User: The target is a bacterial plasmid pRiA4b Orf3-like domain-containing protein.

Target sequence: MKNQIFKFRVSIDKRIYRVLEVKGGMSLYKFAETITKAYDFYFDHCFGFFNVTQGNIFDSEEVYELFTDLEDCESTPGAKGVKKEYVSAVFHPGKKMTFYFDYGDDWHFLTECLEVNEPNSQKKYPQVVEAKGKIEQYPIYDDEDEEDFDDDAFEEAINQR

Starting minibinder: QFFFYNISDFRYLFRLYRYINRRSRRRGRSRKLRRYSIKFEDLFKRFKRELKNGNPPPEDLIEAFERLFLRFLEFRRQ

In silico complex, binder last:
């Protein structure tokens, strides 16, 4: 299984997705990095894989989360880490999980294992085999233009507490 | 005071979080800025869990947000 190729569709919605091929021995940590690269996101936030794919992902009972691998951060009870868990141990054809990225901006990617195949010796893995749609990690919003943060207002609010 | 603190603190910290990430993107990301981002995300996770359970955030969580943010402001001024 670790040398087999797992094919995934990783989507934000029906219009925006990537189809990836990765080795079954890839860690969930590297899989997360591969997904962000496929979307041209910086790999700059915490993340996890959650079995709930509709509704509140924090109701999930099967959870693989970066926080579990980090010192000085709170682990979700029952969650496993991402650095020692492999794609082939977690996924099989038809299995879906939510890849949740950035606990501030709340990016949700539906991650579906489509099939498992033998490797093609002429290909390098991981690779993106299909890409549809584009989305920006850090768009500029009309009400959040380049204004500096008001340090004085924050310090005043804290002092009034 | 539960709803006031949850809403005001969350919106303010969320704006700061987005400001940090945009500034890091434009200037390249330092390892120190990434450490602040990880710590804020840990606190956001704890905060979201308390909200999901219907609990007010514990005072030590609020104090942790305040301390982390003040240390970030001090770092930013350098």
């Amino acid at each position: 299984m670790k040398n087999q190729i797992f094919k995934f569709r990783v989507s934000i919605d029906k219009r925006i997705y990537r189809v990836l091929e990765v080795k079954g021995g890839m860690s969930l940590y590297k899989f997360a990095e591969t997904i962000t690269k496929a979307y041209d996101f910086y790999f700059d936030h915490c993340f996890g894989f959650f079995n709930v794919t509709q509704g509140n992902i924090f109701d999930s009972e099967e959870v693989y989360e970066l926080f579990t691998d980090l010192e000085d951060c709170e682990s979700t009870p029952g969650a496993k880490g991402v650095k020692k868990e492999y794609v082939s141990a977690v996924f099989h054809p038809g299995k879906k999980m939510t890849f949740y990225f950035d606990y501030g901006d709340d990016w949700h990617f539906l991650t579906e294992c489509l099939e498992v195949n033998e490797p093609n010796s002429q290909k390098k893995y991981p690779q993106v085999v299909e890409a549809k749609g584009k989305i920006e990690q850090y768009p500029i919003y009309d009400d959040e233009d380049e204004e500096d943060f008001d340090d004085d207002a924050f310090e005043e609010a804290i002092n009034q507490r | 005071q539960f709803f006031f603190y949850n809403i005001s603190d969350f919106r303010y910290l969320f704006r700061l979080y987005r400001y940090i990430n945009r500034r890091s993107r434009r200037r390249g990301r330092s390892r120190k800025l990434r450490r602040y981002s990880i710590k804020f995300e840990d606190l956001f996770k704890r905060f979201k869990r308390e909200l999901k359970n219907g609990n007010p955030p514990p005072e030590d969580l609020i104090e942790a947000f305040e301390r982390l943010f003040l240390r970030f402001l001090e770092f930013r001024r350098q």

All structures and binding effects here are computed, not measured. What does S37N do to the binder?

Reply: It is predicted to boost binding, so this candidate becomes the incumbent. Binder Ser37, in helix 2, only grazes target Asp44 and His45. Asn37 hydrogen-bonds to the Asp44 backbone and rests against His45, suggesting that the longer amide reaches a loop serine cannot grip.

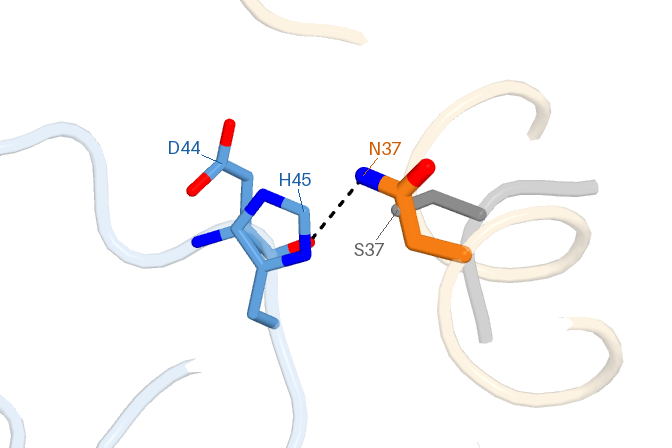
S37N beside target Asp44 and His45, with the old side chain gray, the new one orange and the target's residues blue. Dashes in these pictures mark polar contacts in a single prediction; the discussion ignores those that don't recur across predictions.

User: What about N21R+R29I?

Reply: The modelled interaction gets much weaker, and the incumbent stays. In binder helix 1, Arg21 lies against target Tyr138, as Asn21 does. In helix 2, Ile29 gives up the arginine's contact with target Tyr42. Either substitution could be responsible.

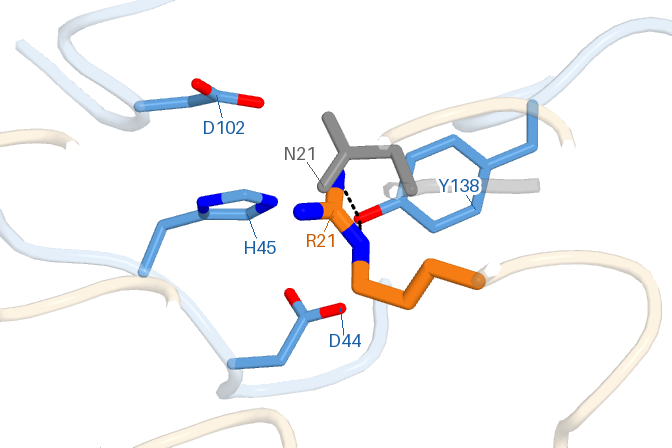
N21R with target Asp44, His45, Asp102 and Tyr138, the old binder overlaid on the new pose.

User: And N21D+R76V?

Reply: This candidate ranks far worse and is dropped. Binder Asp21 loses touch with target Tyr138, while Val76, in helix 3, cannot form the arginine's salt bridge to target Asp151. Both make the binder more negative, which probably suits this acidic surface poorly.

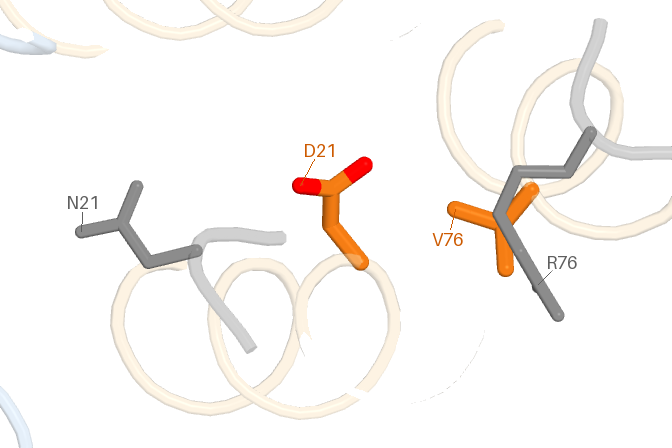
N21D+R76V, the old binder overlaid on the new pose, with no target residue near enough to draw.

User: How does F14L+R26K fare?

Reply: It is expected to be a stronger binder, and both substitutions carry forward. Binder Leu14, in helix 1, settles against target Gly104, where Phe14 has no steady contact in the incumbent. Loop position 26 stays unengaged with either side chain. Elsewhere, binder Tyr17 gains packing against target Asp102, and binder Arg29 pairs with target Asp44. Leucine may fit better, but its effect is not isolated.

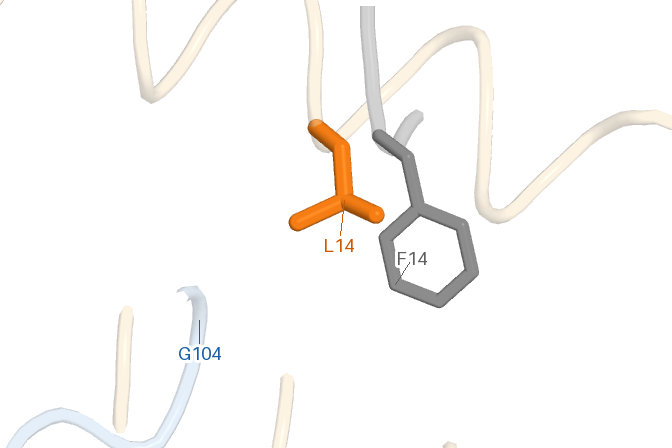
F14L beside target Gly104.

User: What happens with N21D+K39Q?

Reply: The pair is predicted to diminish binding sharply and is rejected. Binder Asp21 keeps the contact with target Tyr138 and hydrogen-bonds to it and His45, but sits near the target's Asp44, Asp102 and Asp105. Repulsion may outweigh the new bonds. Binder position 39, in helix 2, makes no lasting contact either way, though it loses a positive charge.

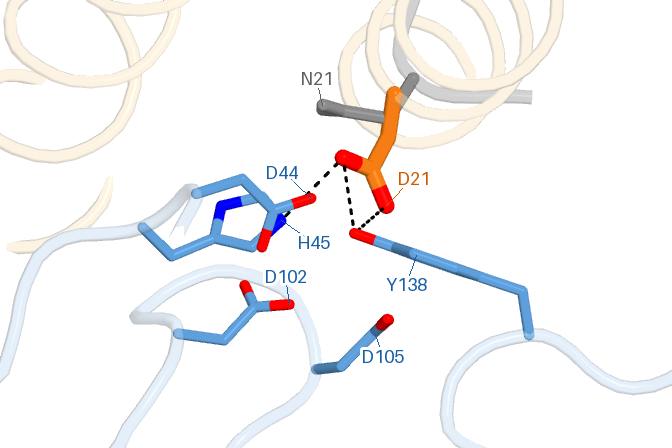
N21D with target Asp44, His45, Asp102, Asp105 and Tyr138.

User: And R18K+I38A?

Reply: It ranks worse, so the incumbent stands. Binder Lys18, in helix 1, preserves the salt bridge to target Asp105. In helix 2, Ala38 only brushes target Cys46 and Leu70, which Ile38 packs against. Lost hydrophobic bulk is a plausible cause, though lysine may contribute.

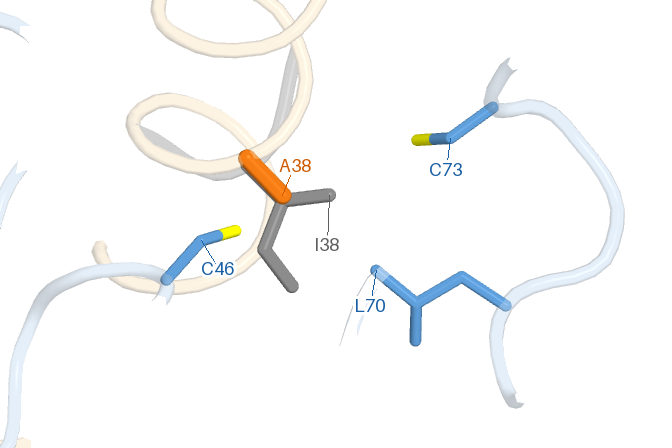
I38A with target Cys46, Leu70 and Cys73.

User: What does R18E do alone?

Reply: The modelled interaction gets far weaker, and Arg18 is kept. Glutamate replaces the salt bridge to target Asp105 with two neighboring negative charges. Binder Tyr17 also loses its hydrogen bond to target His45, and binder Asn21 leaves target Tyr138, so the repulsion seems to unsettle nearby parts of helix 1.

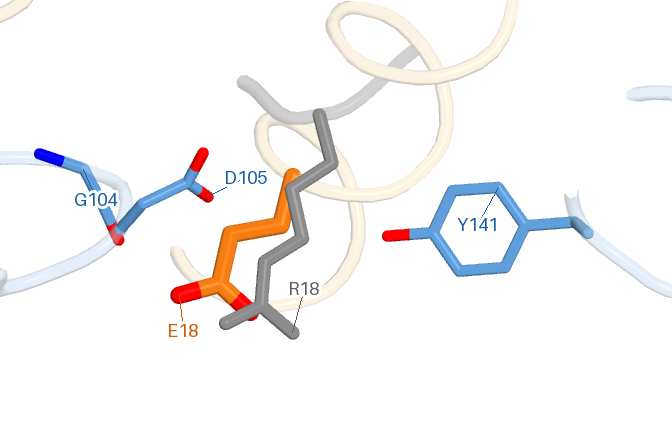
R18E with target Gly104, Asp105 and Tyr141.

User: How about R23L+K45M?

Reply: Predicted binding is about the same, and neither is adopted here. Binder position 23, in helix 1, has no stable partner before or after. In helix 2, Met45 gives up the lysine's salt bridge to target Glu65 and hydrogen bonds to Thr76 and the Glu74 backbone. It keeps target Phe67 and Tyr103 and adds Phe58, so aromatic packing may offset the polar losses.

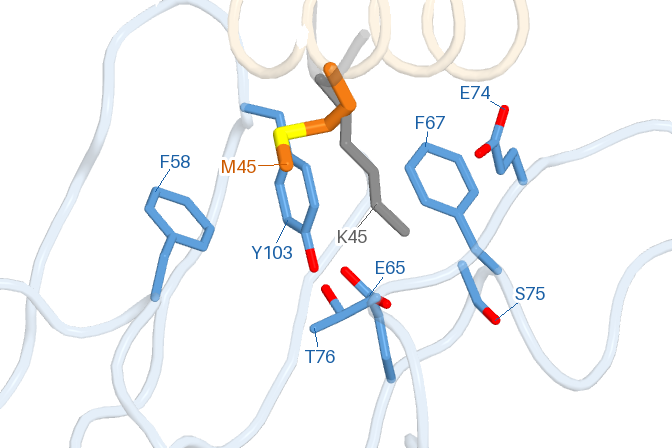
K45M with target Phe58, Glu65, Phe67, Glu74, Thr76 and Tyr103.

User: What of N21D+D42N?

Reply: It is expected to be a weaker binder and is set aside. Binder Asp21 trades packing on target Tyr138 for a hydrogen bond to His45, close to the acidic Asp102 and Asp105. In helix 2, Asn42 reproduces the aspartate's contacts with target Phe67, Cys73 and the Glu74 backbone, making position 21 the likelier cause.

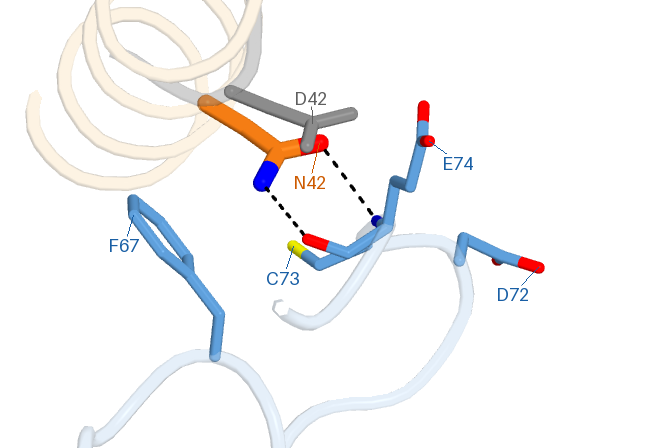
D42N with target Phe67, Asp72, Cys73 and Glu74.

User: And F2S+Y17Q?

Reply: This is predicted to diminish binding, so it is not kept. Binder Tyr17 hydrogen-bonds to target His45 and Asp102 and packs against both and Gly104. Gln17 retains none of that, perhaps because it lacks the ring's surface and reach. Near the start of helix 1, Ser2 just skims target Arg161, replacing an unengaged phenylalanine.

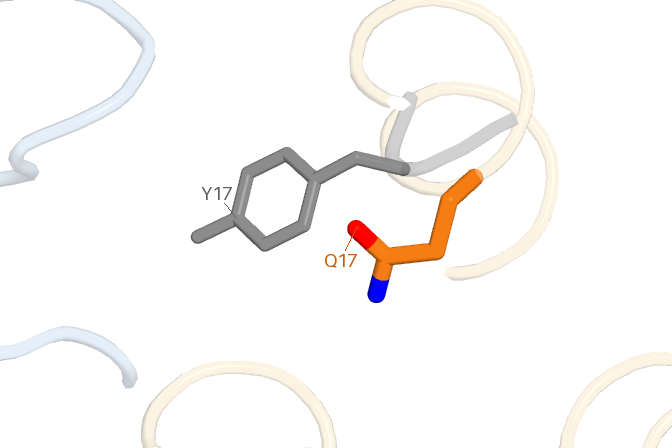
Y17Q, the old binder overlaid on the new pose, with no target residue near enough to draw.

User: How does F2Y+R34Y compare?

Reply: It ranks about level, leaving the incumbent in place. Binder Tyr2, like Phe2, has no steady contact. In helix 2, Tyr34 still lies against target Asp44 but lacks the arginine's hydrogen bonds to target Tyr29 and the Phe43 backbone, which therefore seem dispensable.

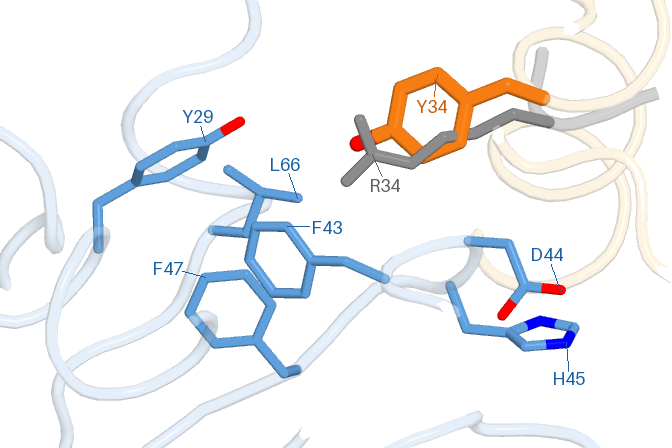
R34Y with target Tyr29, Phe43, Asp44 and His45.

User: What about F44L+K45M?

Reply: The modelled interaction gets stronger, making this the incumbent. In binder helix 2, Leu44 only grazes target Tyr103 and Gly104, which Phe44 packs against. Met45 exchanges the lysine's polar bonds for a nonpolar fit against target Phe58 and Tyr103, and binder Asn37 gains a hydrogen bond to target His45. Since K45M with R23L changes little, the benefit may depend on leucine or on the combination.

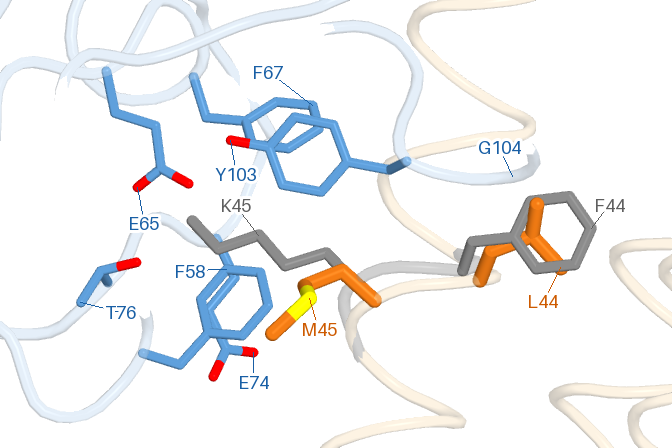
F44L+K45M with target Phe58, Glu65, Phe67, Tyr103 and Gly104.

User: And N21D by itself?

Reply: It ranks worse, and Asn21 remains. Binder Asp21 makes only glancing contact with target His45 and Tyr138, losing the asparagine's packing on the latter. The side chains are similar in size, so the added negative charge is the likely problem.

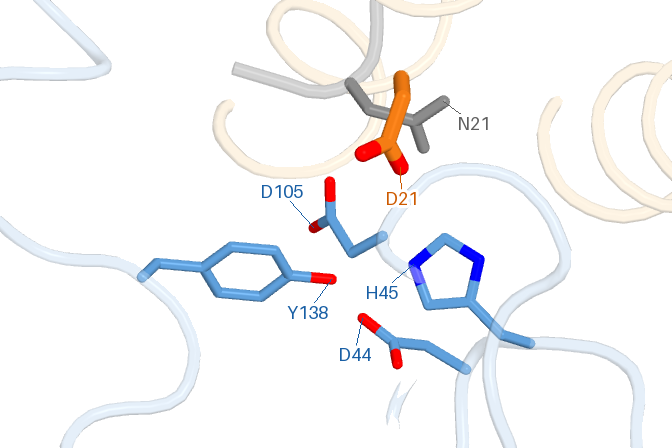
N21D with target Asp44, His45, Asp105 and Tyr138.

User: What does N21D+D42N do on this incumbent?

Reply: The modelled interaction is essentially unchanged, and the pair is not adopted. Binder Asp21 again loses target Tyr138, while Asn42 keeps the contacts with target Phe67, Cys73 and Glu74. Removing one negative charge may compensate for adding another, but the contacts do not explain why the pair ranks worse on the earlier incumbent.

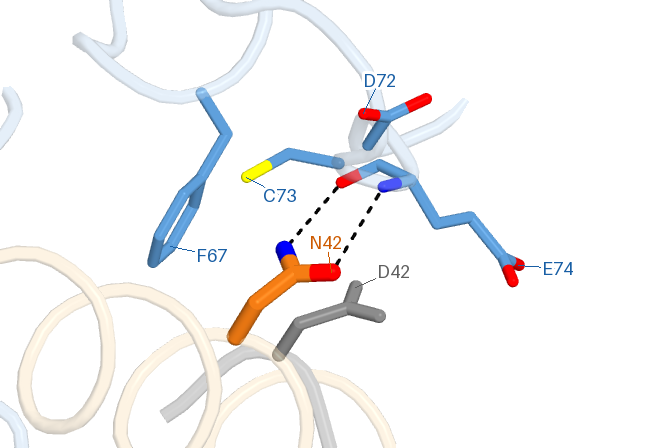
D42N with target Phe67, Asp72, Cys73 and Glu74.

User: How about Y19E+K39Q?

Reply: This candidate is expected to be a weaker binder and is discarded. Binder Tyr19, in helix 1, packs against target Phe149 and Asp151 and hydrogen-bonds to the latter. Glu19 keeps only Phe149, and Gln39 again has no steady partner. Losing the tyrosine and adding negative charge near the target's acidic tail could both matter.

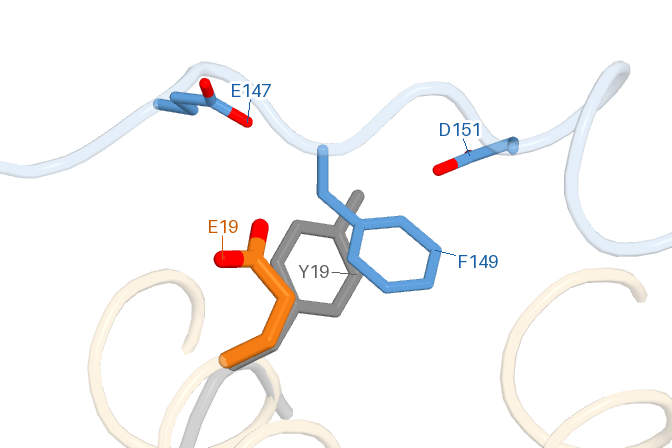
Y19E with target Glu147, Phe149 and Asp151.

User: And R18K+R49E?

Reply: It is predicted to diminish binding greatly, so the incumbent holds. Binder Lys18 now scarcely reaches target Asp105, and Glu49, in helix 2, loses the arginine's packing and salt bridge with target Glu74. Charge pairs disappear from two helices at once, so neither substitution can be singled out.

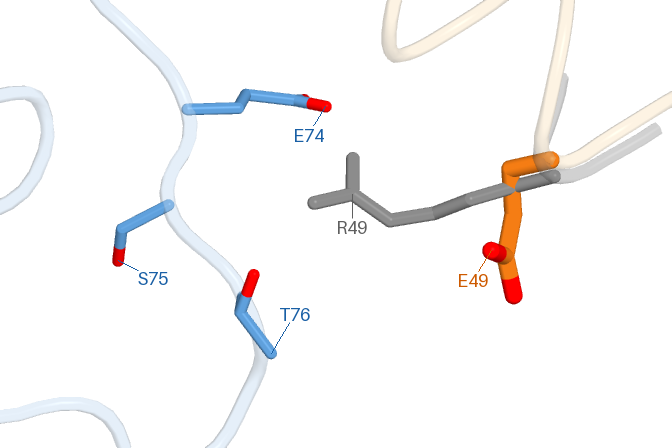
R49E with target Glu74, Ser75 and Thr76.

User: Which design is best overall, and what does this target want?

Reply: The best carries F14L+R26K+S37N+F44L+K45M and ranks far better than the start, with a confidently predicted interface.

Final sequence: QFFFYNISDFRYLLRLYRYINRRSRKRGRSRKLRRYNIKFEDLLMRFKRELKNGNPPPEDLIEAFERLFLRFLEFRRQ

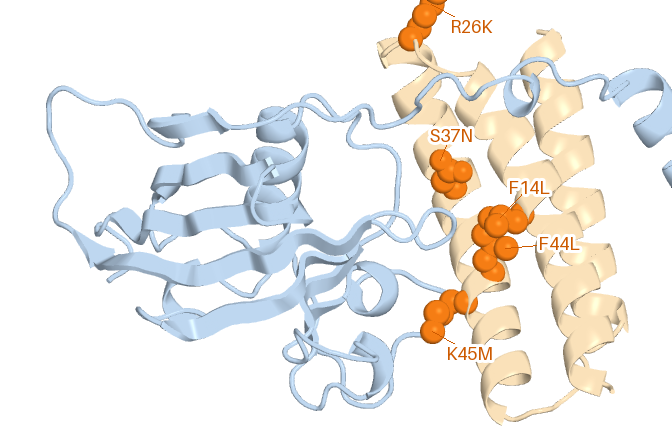
The final complex, with the target pale blue, the binder pale orange and the side chains that differ from the start as orange spheres.

The predictions favor positive side chains facing the target's acids, most clearly binder Arg18 at target Asp105. Binder Arg49 at target Glu74 and binder Arg76 at target Asp151 fit that pattern, though neither is changed alone.

Around the target loop holding His45, they favor neutral amides at binder positions 21 and 37, with paired substitutions also pointing to a tyrosine at 17 and a bulky hydrophobe at 38. Binder Leu14 by target Gly104, and binder Leu44 with Met45 by target Tyr103, are favored as parts of their pairs. Toward the target's tail, binder Tyr19 seems worth keeping, while binder Leu16, Phe69 and Leu70 provide untested hydrophobic packing around target Phe149 and Phe154.

The predictions argue against acids at binder position 18, usually at 21, and probably at 19 and 49, and against shrinking the side chains at 17 and 38.